The binder covered a patch of bacterial elongation factor Tu made up of a face of beta strands, the loops around it and a short helical stretch, where aromatic and aliphatic side chains lay beside charged ones. The binder was an 86-residue helical minibinder.

Target sequence: MSTPVKPEIVVEITLLTTEVGGRKNSIPEGEYRGVLGVGTENFSVRFFIPIECNLTPGATQQIGVQFLFPEIALPHFPVGATFTVWEGRIIGNGRVLEVLKQA

Starting binder sequence: MSKEDKLILLKRLHKIIFLALLKEKGEGYSSDALDKYEAIVNAAKEAKSFDDFKKKARAIFKGFKESELTESQKILREEVLKLLKQ

Predicted starting complex, target first:
């Protein structure tokens, strides 16, 4: 990917612990392709996990997020919106901290 | 084709595709599943009509070889193909 990283929102994500059904392994720094849920709707995203950070089960982290189809997704993610994180099941949750509009 | 029609179909496909193509072992989604769904989203952006979108999506989803799927995945694949014929 030669295009510069341009997250569209900044969120605070908390992963569930492994004991309550979350991931067993950390998500490493860099780009991770995942799914966010709001109500009954799901949206494909890329997480931009910061350098020096792995997102471990049970941890909370501020990350940038970019949507595969932002025209459809962004109306569901205003500042303060809450959401779930999915890998076939809920593995975490979060809240929108900031919306970064692209020109 | 209206944005609402595309959105409804994409939401149904998203759930079925990601559930059907979760990695059997390990964590996350298969790269093939992610690539297939991305291709379907791009087809929705480019399609000239709702029927054109469904035709393109069917072709992409038929790219899954049945011999490489679990029984649960085969059932979900057929559900997707039925949706795309409507």
């Amino acid at each position: 990917m030669s295009t510069p990283v341009k997250p569209e929102i900044v969120v605070e994500i908390t992963l569930l612990t492994t004991e309550v059904g979350g991931r067993k392994n950390s998500i490493p720094e860099g780009e991770y392709r995942g799914v966010l849920g709001v109500g009954t709707e799901n949206f494909s995203v890329r997480f931009f996990i910061p350098i020096e950070c792995n997102l471990t089960p049970g941890a909370t982290q501020q990350i940038g997020v970019q949507f595969l189809f932002p025209e459809i997704a962004l109306p569901h993610f205003p500042v303060g919106a809450t959401f779930t994180v999915w890998e076939g099941r809920i593995i975490g949750n979060g809240r929108v901290l900031e919306v970064l509009k692209q020109a | 084709m209206s944005k609402e029609d595309k959105l409804i179909l994409l939401k149904r496909l998203h759930k079925i595709i990601f559930l059907a193509l979760l990695k059997e072992k390990g964590e996350g989604y298969s790269s093939d599943a992610l690539d297939k769904y991305e291709a379907i989203v791009n087809a929705a952006k480019e399609a000239k009509s709702f029927d054109d979108f469904k035709k393109k999506a069917r072709a992409i989803f038929k790219g899954f070889k049945e011999s490489e799927l679990t029984e649960s995945q085969k059932i979900l694949r057929e559900e997707v193909l039925k949706l795309l014929k409507q």

Nothing was measured in the lab: all structures were modelled, and each effect was judged from a prediction model's score for the interface. The binder met the target through its first two helices and the loop between them. Each mutant was built on the best design so far, called the parent sequence, and compared with it.

The first mutant had glutamate in place of both Lys3 and His14, and leucine in place of Ile40. Of these, only His14, in helix 1, had steady contacts, lying against target Val35 and Asn42 and hydrogen bonding to target Ser44. Predicted binding was weaker, and the model could not place the mutant reliably. A charge at the covered position 14 may have been costly, though the replacements were not tested separately.

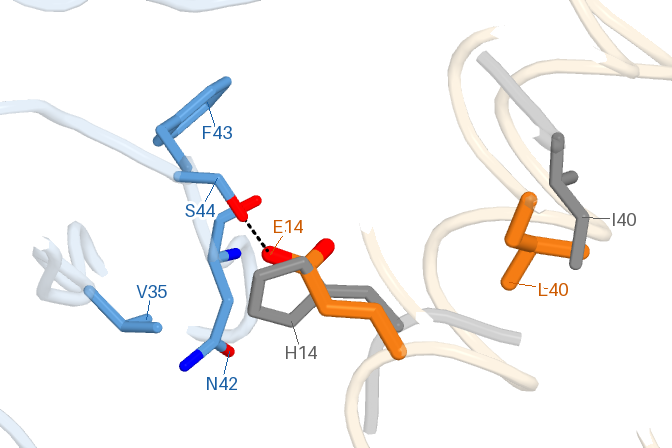
Glutamate in place of His14 and leucine in place of Ile40, with target Val35, Asn42, Phe43 and Ser44; old side chains are gray, new ones orange and target residues blue. Throughout, dashed lines are the polar contacts of just the one model drawn; a bond that most other predictions lack is treated as absent in the text.

Next came tryptophan in place of Leu7 and lysine in place of Leu10, helix 1 residues that rested on target Ile72 and Phe69, respectively. The pair was predicted to destabilize the complex, and the binding mode became uncertain. Extra bulk or a new charge could each have disturbed this hydrophobic contact.

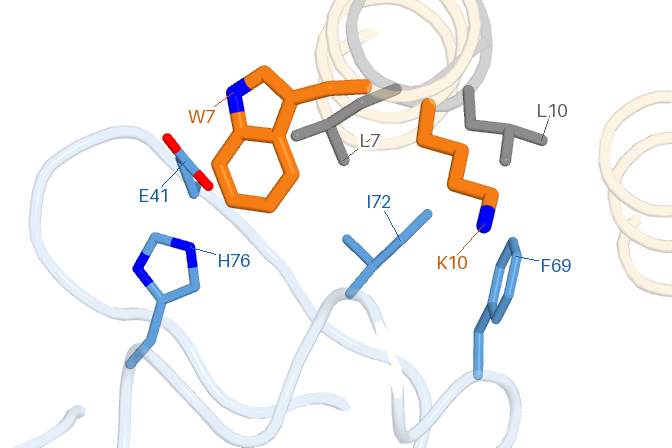
Tryptophan in place of Leu7 and lysine in place of Leu10, overlaid on the parent's pose, with target Glu41, Phe69, Ile72 and His76.

Alanine was then tried in place of Val41, which reached from helix 2 to target Leu68 and Phe69. Predicted affinity decreased, with no dependable placement of the binder. The smaller side chain probably covered too little of the hydrophobic patch in this background.

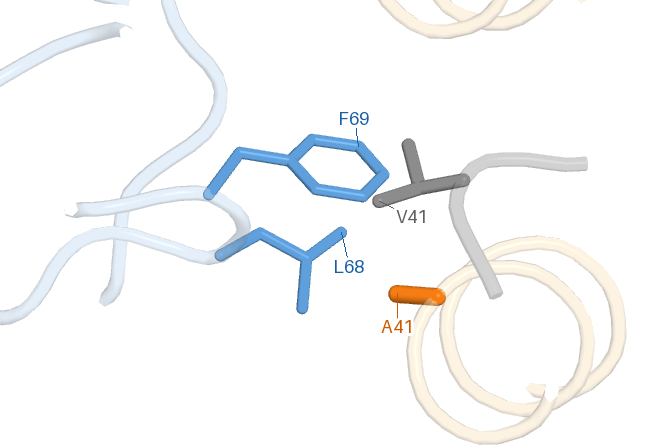
Alanine in place of Val41, with target Leu68 and Phe69.

Another mutant combined alanine in place of Val41 with tyrosine in place of Leu10, the neighbor of target Phe69, and phenylalanine in place of Leu21, which had no lasting target contact. Predicted binding was much stronger, and this became the parent sequence. Tyr10 lay against target Phe69, Ala41 still reached target Leu68 and Phe69, and Phe21 made no steady contact. Binder Phe18 gained contacts with target Asn42 and Trp86. Since alanine alone had been unfavorable, one or both new rings presumably changed how the helices fitted the surface, but neither could be credited individually.

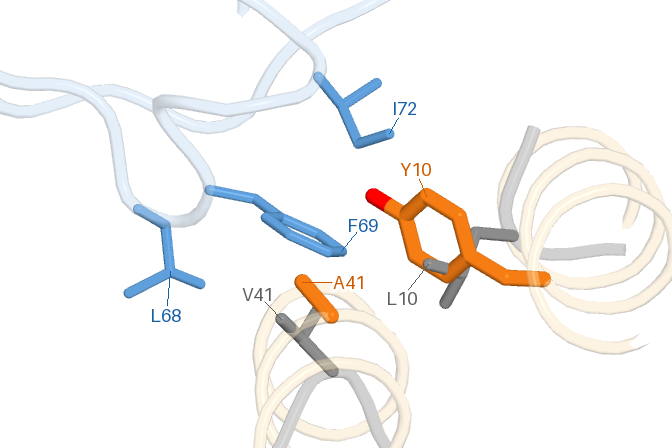
Tyrosine in place of Leu10 and alanine in place of Val41, with target Leu68, Phe69 and Ile72.

In the binder's loop, asparagine was put in place of Gly28, which grazed target Glu87. This was predicted to impair binding. Asn28 held no contact, the binder shifted, and its Phe18 left target Trp86. Glycine allows backbone angles that other residues adopt less readily, and the loop may have needed that freedom.

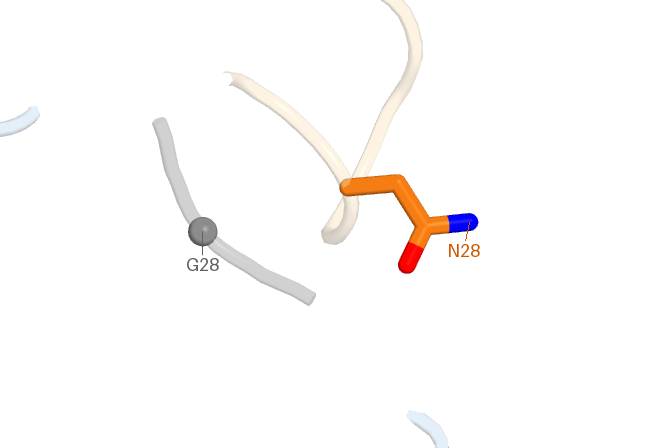
Asparagine in place of Gly28, with the parent overlaid on the new pose and no target residue near enough to draw.

Serine went in place of both Glu38 and the binder's Glu71. Glu38, in helix 2, formed salt bridges with target Arg33 and Arg46 and touched target Leu68, while the helix 4 glutamate had no steady partner. Predicted affinity decreased sharply, and no reliable complex emerged. Leaving the arginines without their acidic partner was the likelier cause.

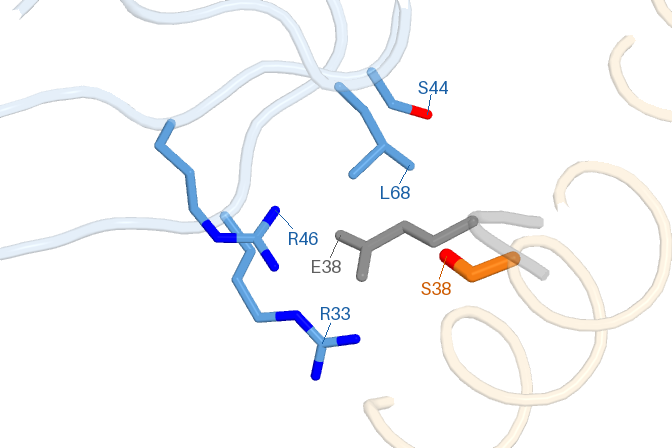
Serine in place of Glu38, overlaid on the parent's pose, with target Arg33, Ser44, Arg46 and Leu68.

Arginine in place of Lys15 altered a helix 1 residue that hydrogen bonded to the backbone of target Thr40. Predicted binding was essentially unchanged, and the parent sequence was retained. Arg15 kept that bond and added one to target Asn42, but the extra contact brought no evident benefit.

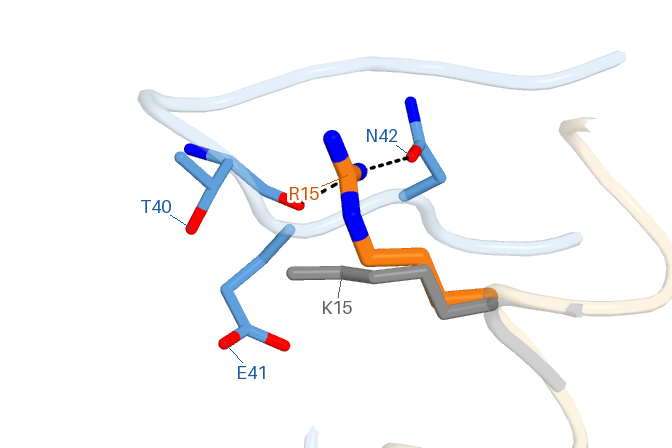
Arginine in place of Lys15, with target Thr40, Glu41 and Asn42.

One mutant carried tyrosine in place of Leu22, which brushed target Val35 and Gly88, and leucine in place of Ala44, which touched target Phe69. It was far inferior by the score. Tyr22 met target Gly88 and Leu44 met target Phe69, but binder Tyr29 and Ala41 lost their respective contacts with those same residues. The larger side chains may have crowded out their neighbors.

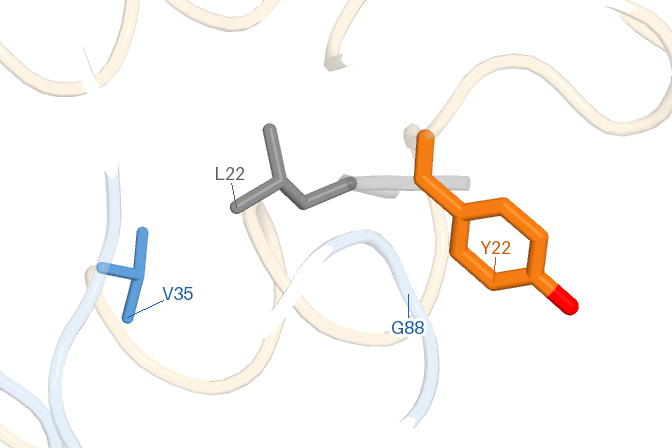
Tyrosine in place of Leu22, with target Val35 and Gly88.

Aspartate in place of Glu27 was paired with leucine in place of Glu38, the partner of target Arg33 and Arg46. From the loop, Glu27 formed a salt bridge with target Arg23 and hydrogen bonds with target Lys24 and Asn25. The mutant was predicted to destabilize the complex severely, and its position on the target was unresolved. Shortening one acid and removing the other probably weakened both polar anchors.

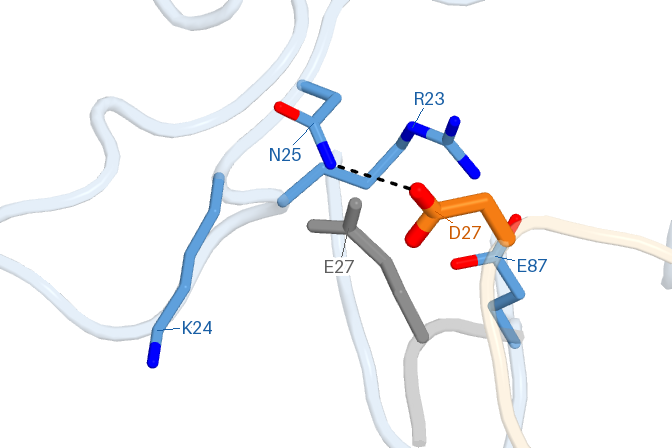
Aspartate in place of Glu27, with target Arg23, Lys24, Asn25 and Glu87.

Valine was tested in place of the binder's Asn42, a helix 2 residue in contact with target Leu68. Predicted binding was much weaker. Val42 had no steady contact, the binder moved, and its Phe18 lost target Trp86. Beta-branched valine suits helices rather poorly, but the contacts did not fully explain so large an effect.

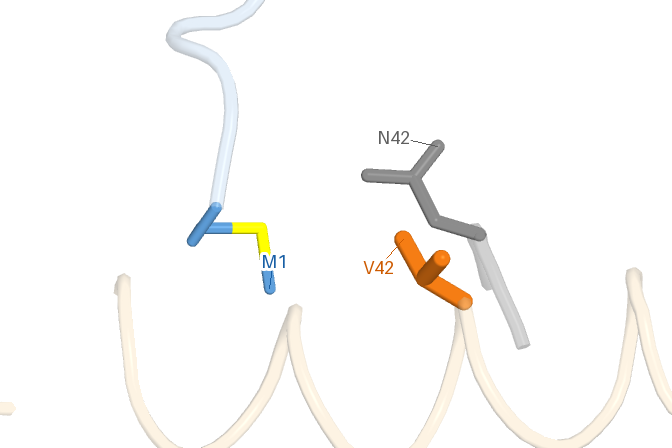
Valine in place of binder Asn42, with the parent overlaid on the new pose and target Met1 drawn.

The same valine in place of Asn42 was then combined with tryptophan in place of Glu27, the anchor to target Arg23, Lys24 and Asn25. Predicted affinity decreased greatly. In a shifted pose, Trp27 lay on target Val35, away from the polar loop, and Val42 again lacked a partner. Because valine alone had been very costly, the tryptophan's share was unclear.

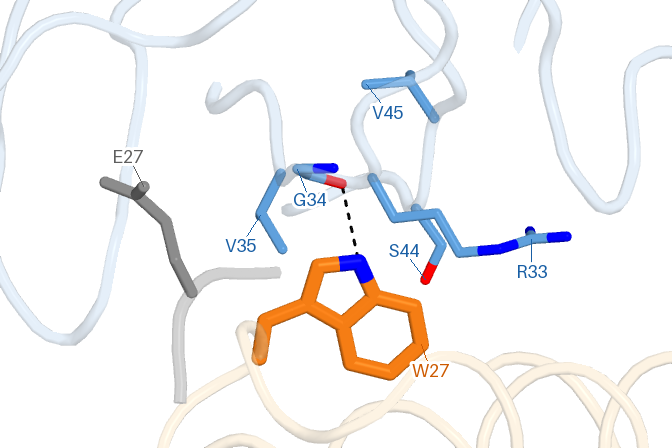
Tryptophan in place of Glu27, with the parent overlaid on the new pose and target Arg33, Gly34, Val35, Ser44 and Val45 drawn.

Asparagine in place of His14 came with serine in place of the binder's Glu46. His14 now made only glancing contact with target Asn42, Phe43 and Ser44, and Glu46 had no steady contact. The combination was predicted to improve binding and became the parent sequence. Asn14 hydrogen bonded to the backbone of target Asn42 and touched target Phe69 and Ile72, while Ser46 stayed clear. The binder shifted, bringing its Tyr10 against target Glu71 and Ile72. A compact, neutral amide plausibly let helix 1 settle better, although a contribution from the serine could not be excluded.

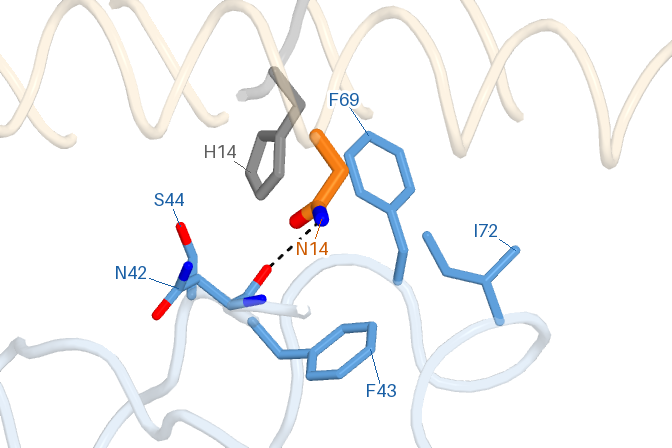
Asparagine in place of His14, with target Asn42, Phe43, Ser44, Phe69 and Ile72.

The next mutant had lysine in place of Tyr10, aspartate in place of Glu27 and valine in place of Gly28. Tyr10 covered target Phe69, Glu71 and Ile72, Glu27 held target Arg23 and Lys24, and the Gly28 backbone hydrogen bonded to target Glu87. Predicted binding was weaker. Lys10 stayed on target Phe69 and formed a salt bridge with target Glu71, but Asp27 and Val28 both lost their partners. The new ion pair apparently could not offset the missing ring and loop contacts.

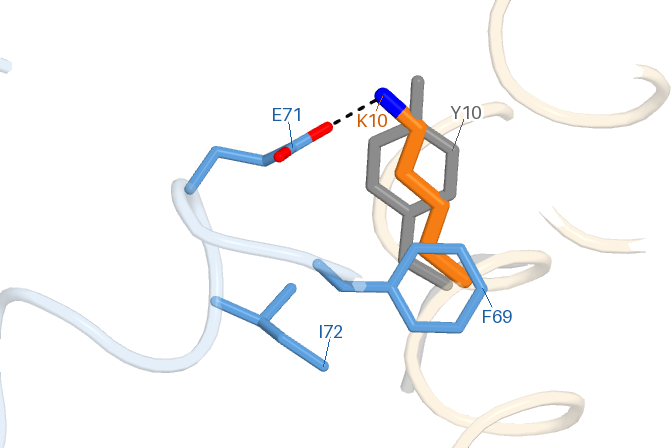
Lysine in place of Tyr10, with target Phe69, Glu71 and Ile72.

Arginine in place of Tyr10 was joined by asparagine in place of Ile17 and methionine in place of Ala41. Besides the tyrosine's contacts with target Phe69, Glu71 and Ile72, Ile17 skimmed target Ser44, Leu68 and Phe69, and Ala41 touched target Leu68 and Phe69. By the score, this mutant was greatly inferior. The pose moved, Arg10 only brushed target Phe69 and Ile72, and neither Asn17 nor Met41 reached Phe69. Together the replacements seemed to strip hydrophobic cover from that ring.

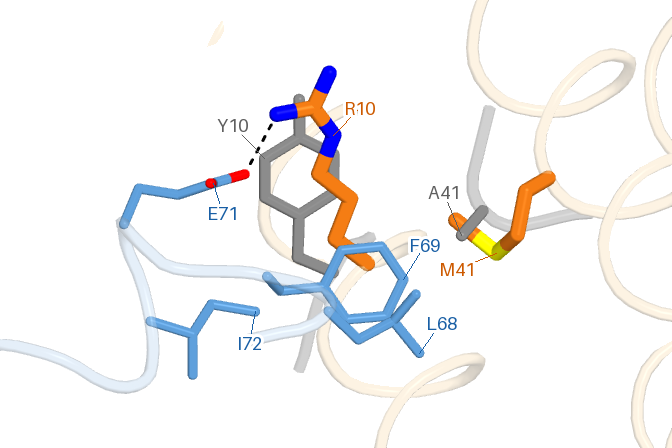
Arginine in place of Tyr10 and methionine in place of Ala41, with target Leu68, Phe69, Glu71 and Ile72.

Arginine in place of Tyr10, on the same target patch, was also tried with isoleucine in place of Gly28, the backbone partner of target Glu87. Predicted affinity decreased. Arg10 touched target Phe69 and paired with target Glu71 but lacked the contact with target Ile72, and Ile28 leaned on target Glu87 without the hydrogen bond. Either loss could have been responsible.

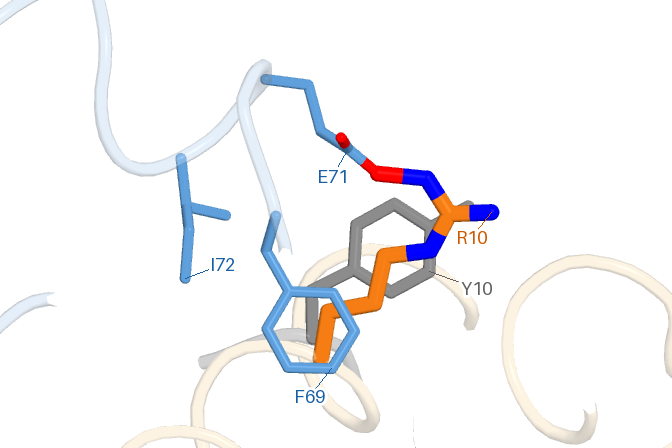
Arginine in place of Tyr10, with target Phe69, Glu71 and Ile72.

Glutamate was put in place of Leu81, a helix 4 residue with no steady target contact. This was predicted to stabilize the complex, and the mutant became the parent sequence. Glu81 also stayed off the target. Binder Tyr29 gained a contact with target Glu87 and a hydrogen bond to the backbone of target Gly88, while binder Phe21 lost target Trp86 and Glu87. The effect was presumably indirect, and the contacts offered no clear explanation.

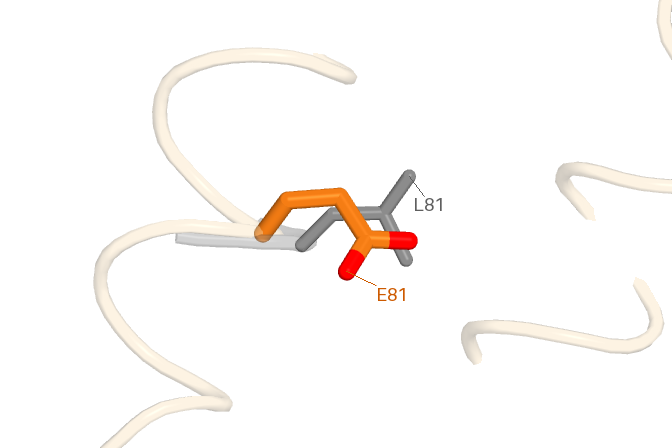
Glutamate in place of Leu81, with no target residue near enough to draw.

A further mutant had lysine in place of Tyr10, glutamate in place of Asn14 and alanine in place of Glu38. Tyr10 and Asn14 both touched target Phe69 and Ile72, Asn14 bonded to the backbone of target Asn42, and Glu38 bridged target Arg33 and Arg46. The replacements were predicted to impair binding severely. Lys10 paired with target Glu71 and Glu14 hydrogen bonded to target Ser44, but Ala38 contacted nothing steadily. Lost bridges to the arginines and new charges beside the hydrophobic patch were both plausible causes.

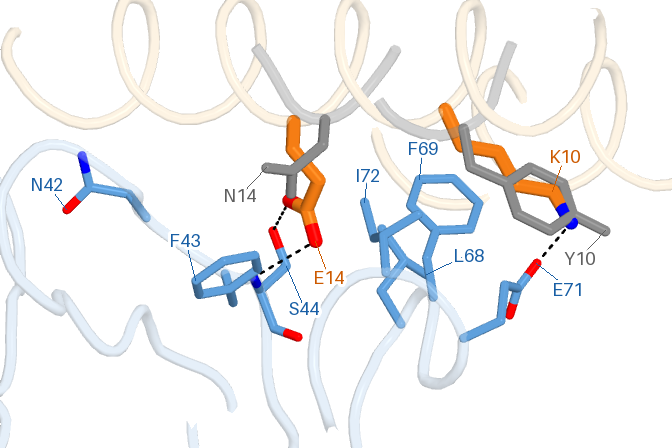
Lysine in place of Tyr10 and glutamate in place of Asn14, with target Asn42, Phe43, Ser44, Leu68, Phe69, Glu71 and Ile72.

The best design overall was the mutant that introduced Glu81. It also carried Tyr10, Asn14, Phe21, Ala41 and Ser46, had a confidently modelled interface, and was predicted to bind much more strongly than the starting design.

Final binder sequence: MSKEDKLILYKRLNKIIFLAFLKEKGEGYSSDALDKYEAIANAAKSAKSFDDFKKKARAIFKGFKESELTESQKILREEVEKLLKQ

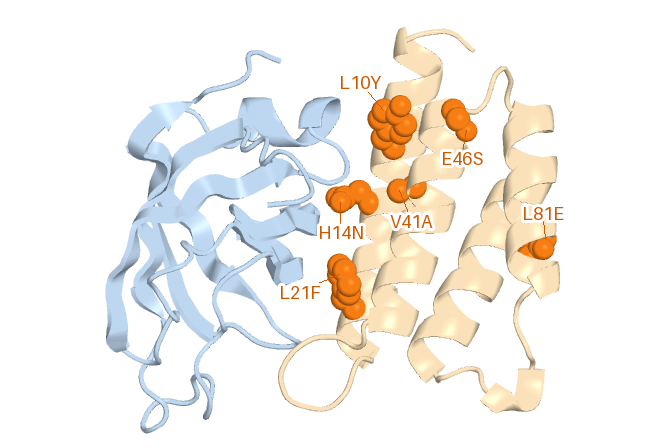
The whole final complex, with the target pale blue, the binder pale orange and side chains that differ from the start as orange spheres.

The predictions favored close, uncharged cover for target Leu68, Phe69 and Ile72. The binder supplied this with an aromatic ring at position 10, a small neutral amide at 14 that also bonded to the target backbone, and alanine at 41, which was favorable only in the company of the new rings at 10 and 21. Binder Phe18 and Phe21 covered the strand face around target Val35. On the polar side, the predictions favored full-length glutamates at binder positions 27 and 38, facing target Arg23 and target Arg33 and Arg46, respectively, along with glycine at 28 beside target Glu87.

The clearest things to avoid, each predicted to weaken binding on its own, were asparagine at binder position 28 and valine at 42. Charges at 10 or 14, added bulk at 22 and 44, and replacement of either anchoring glutamate were also disfavored, though only ever tested alongside other changes. A new salt bridge or hydrogen bond was not in itself enough to raise predicted affinity.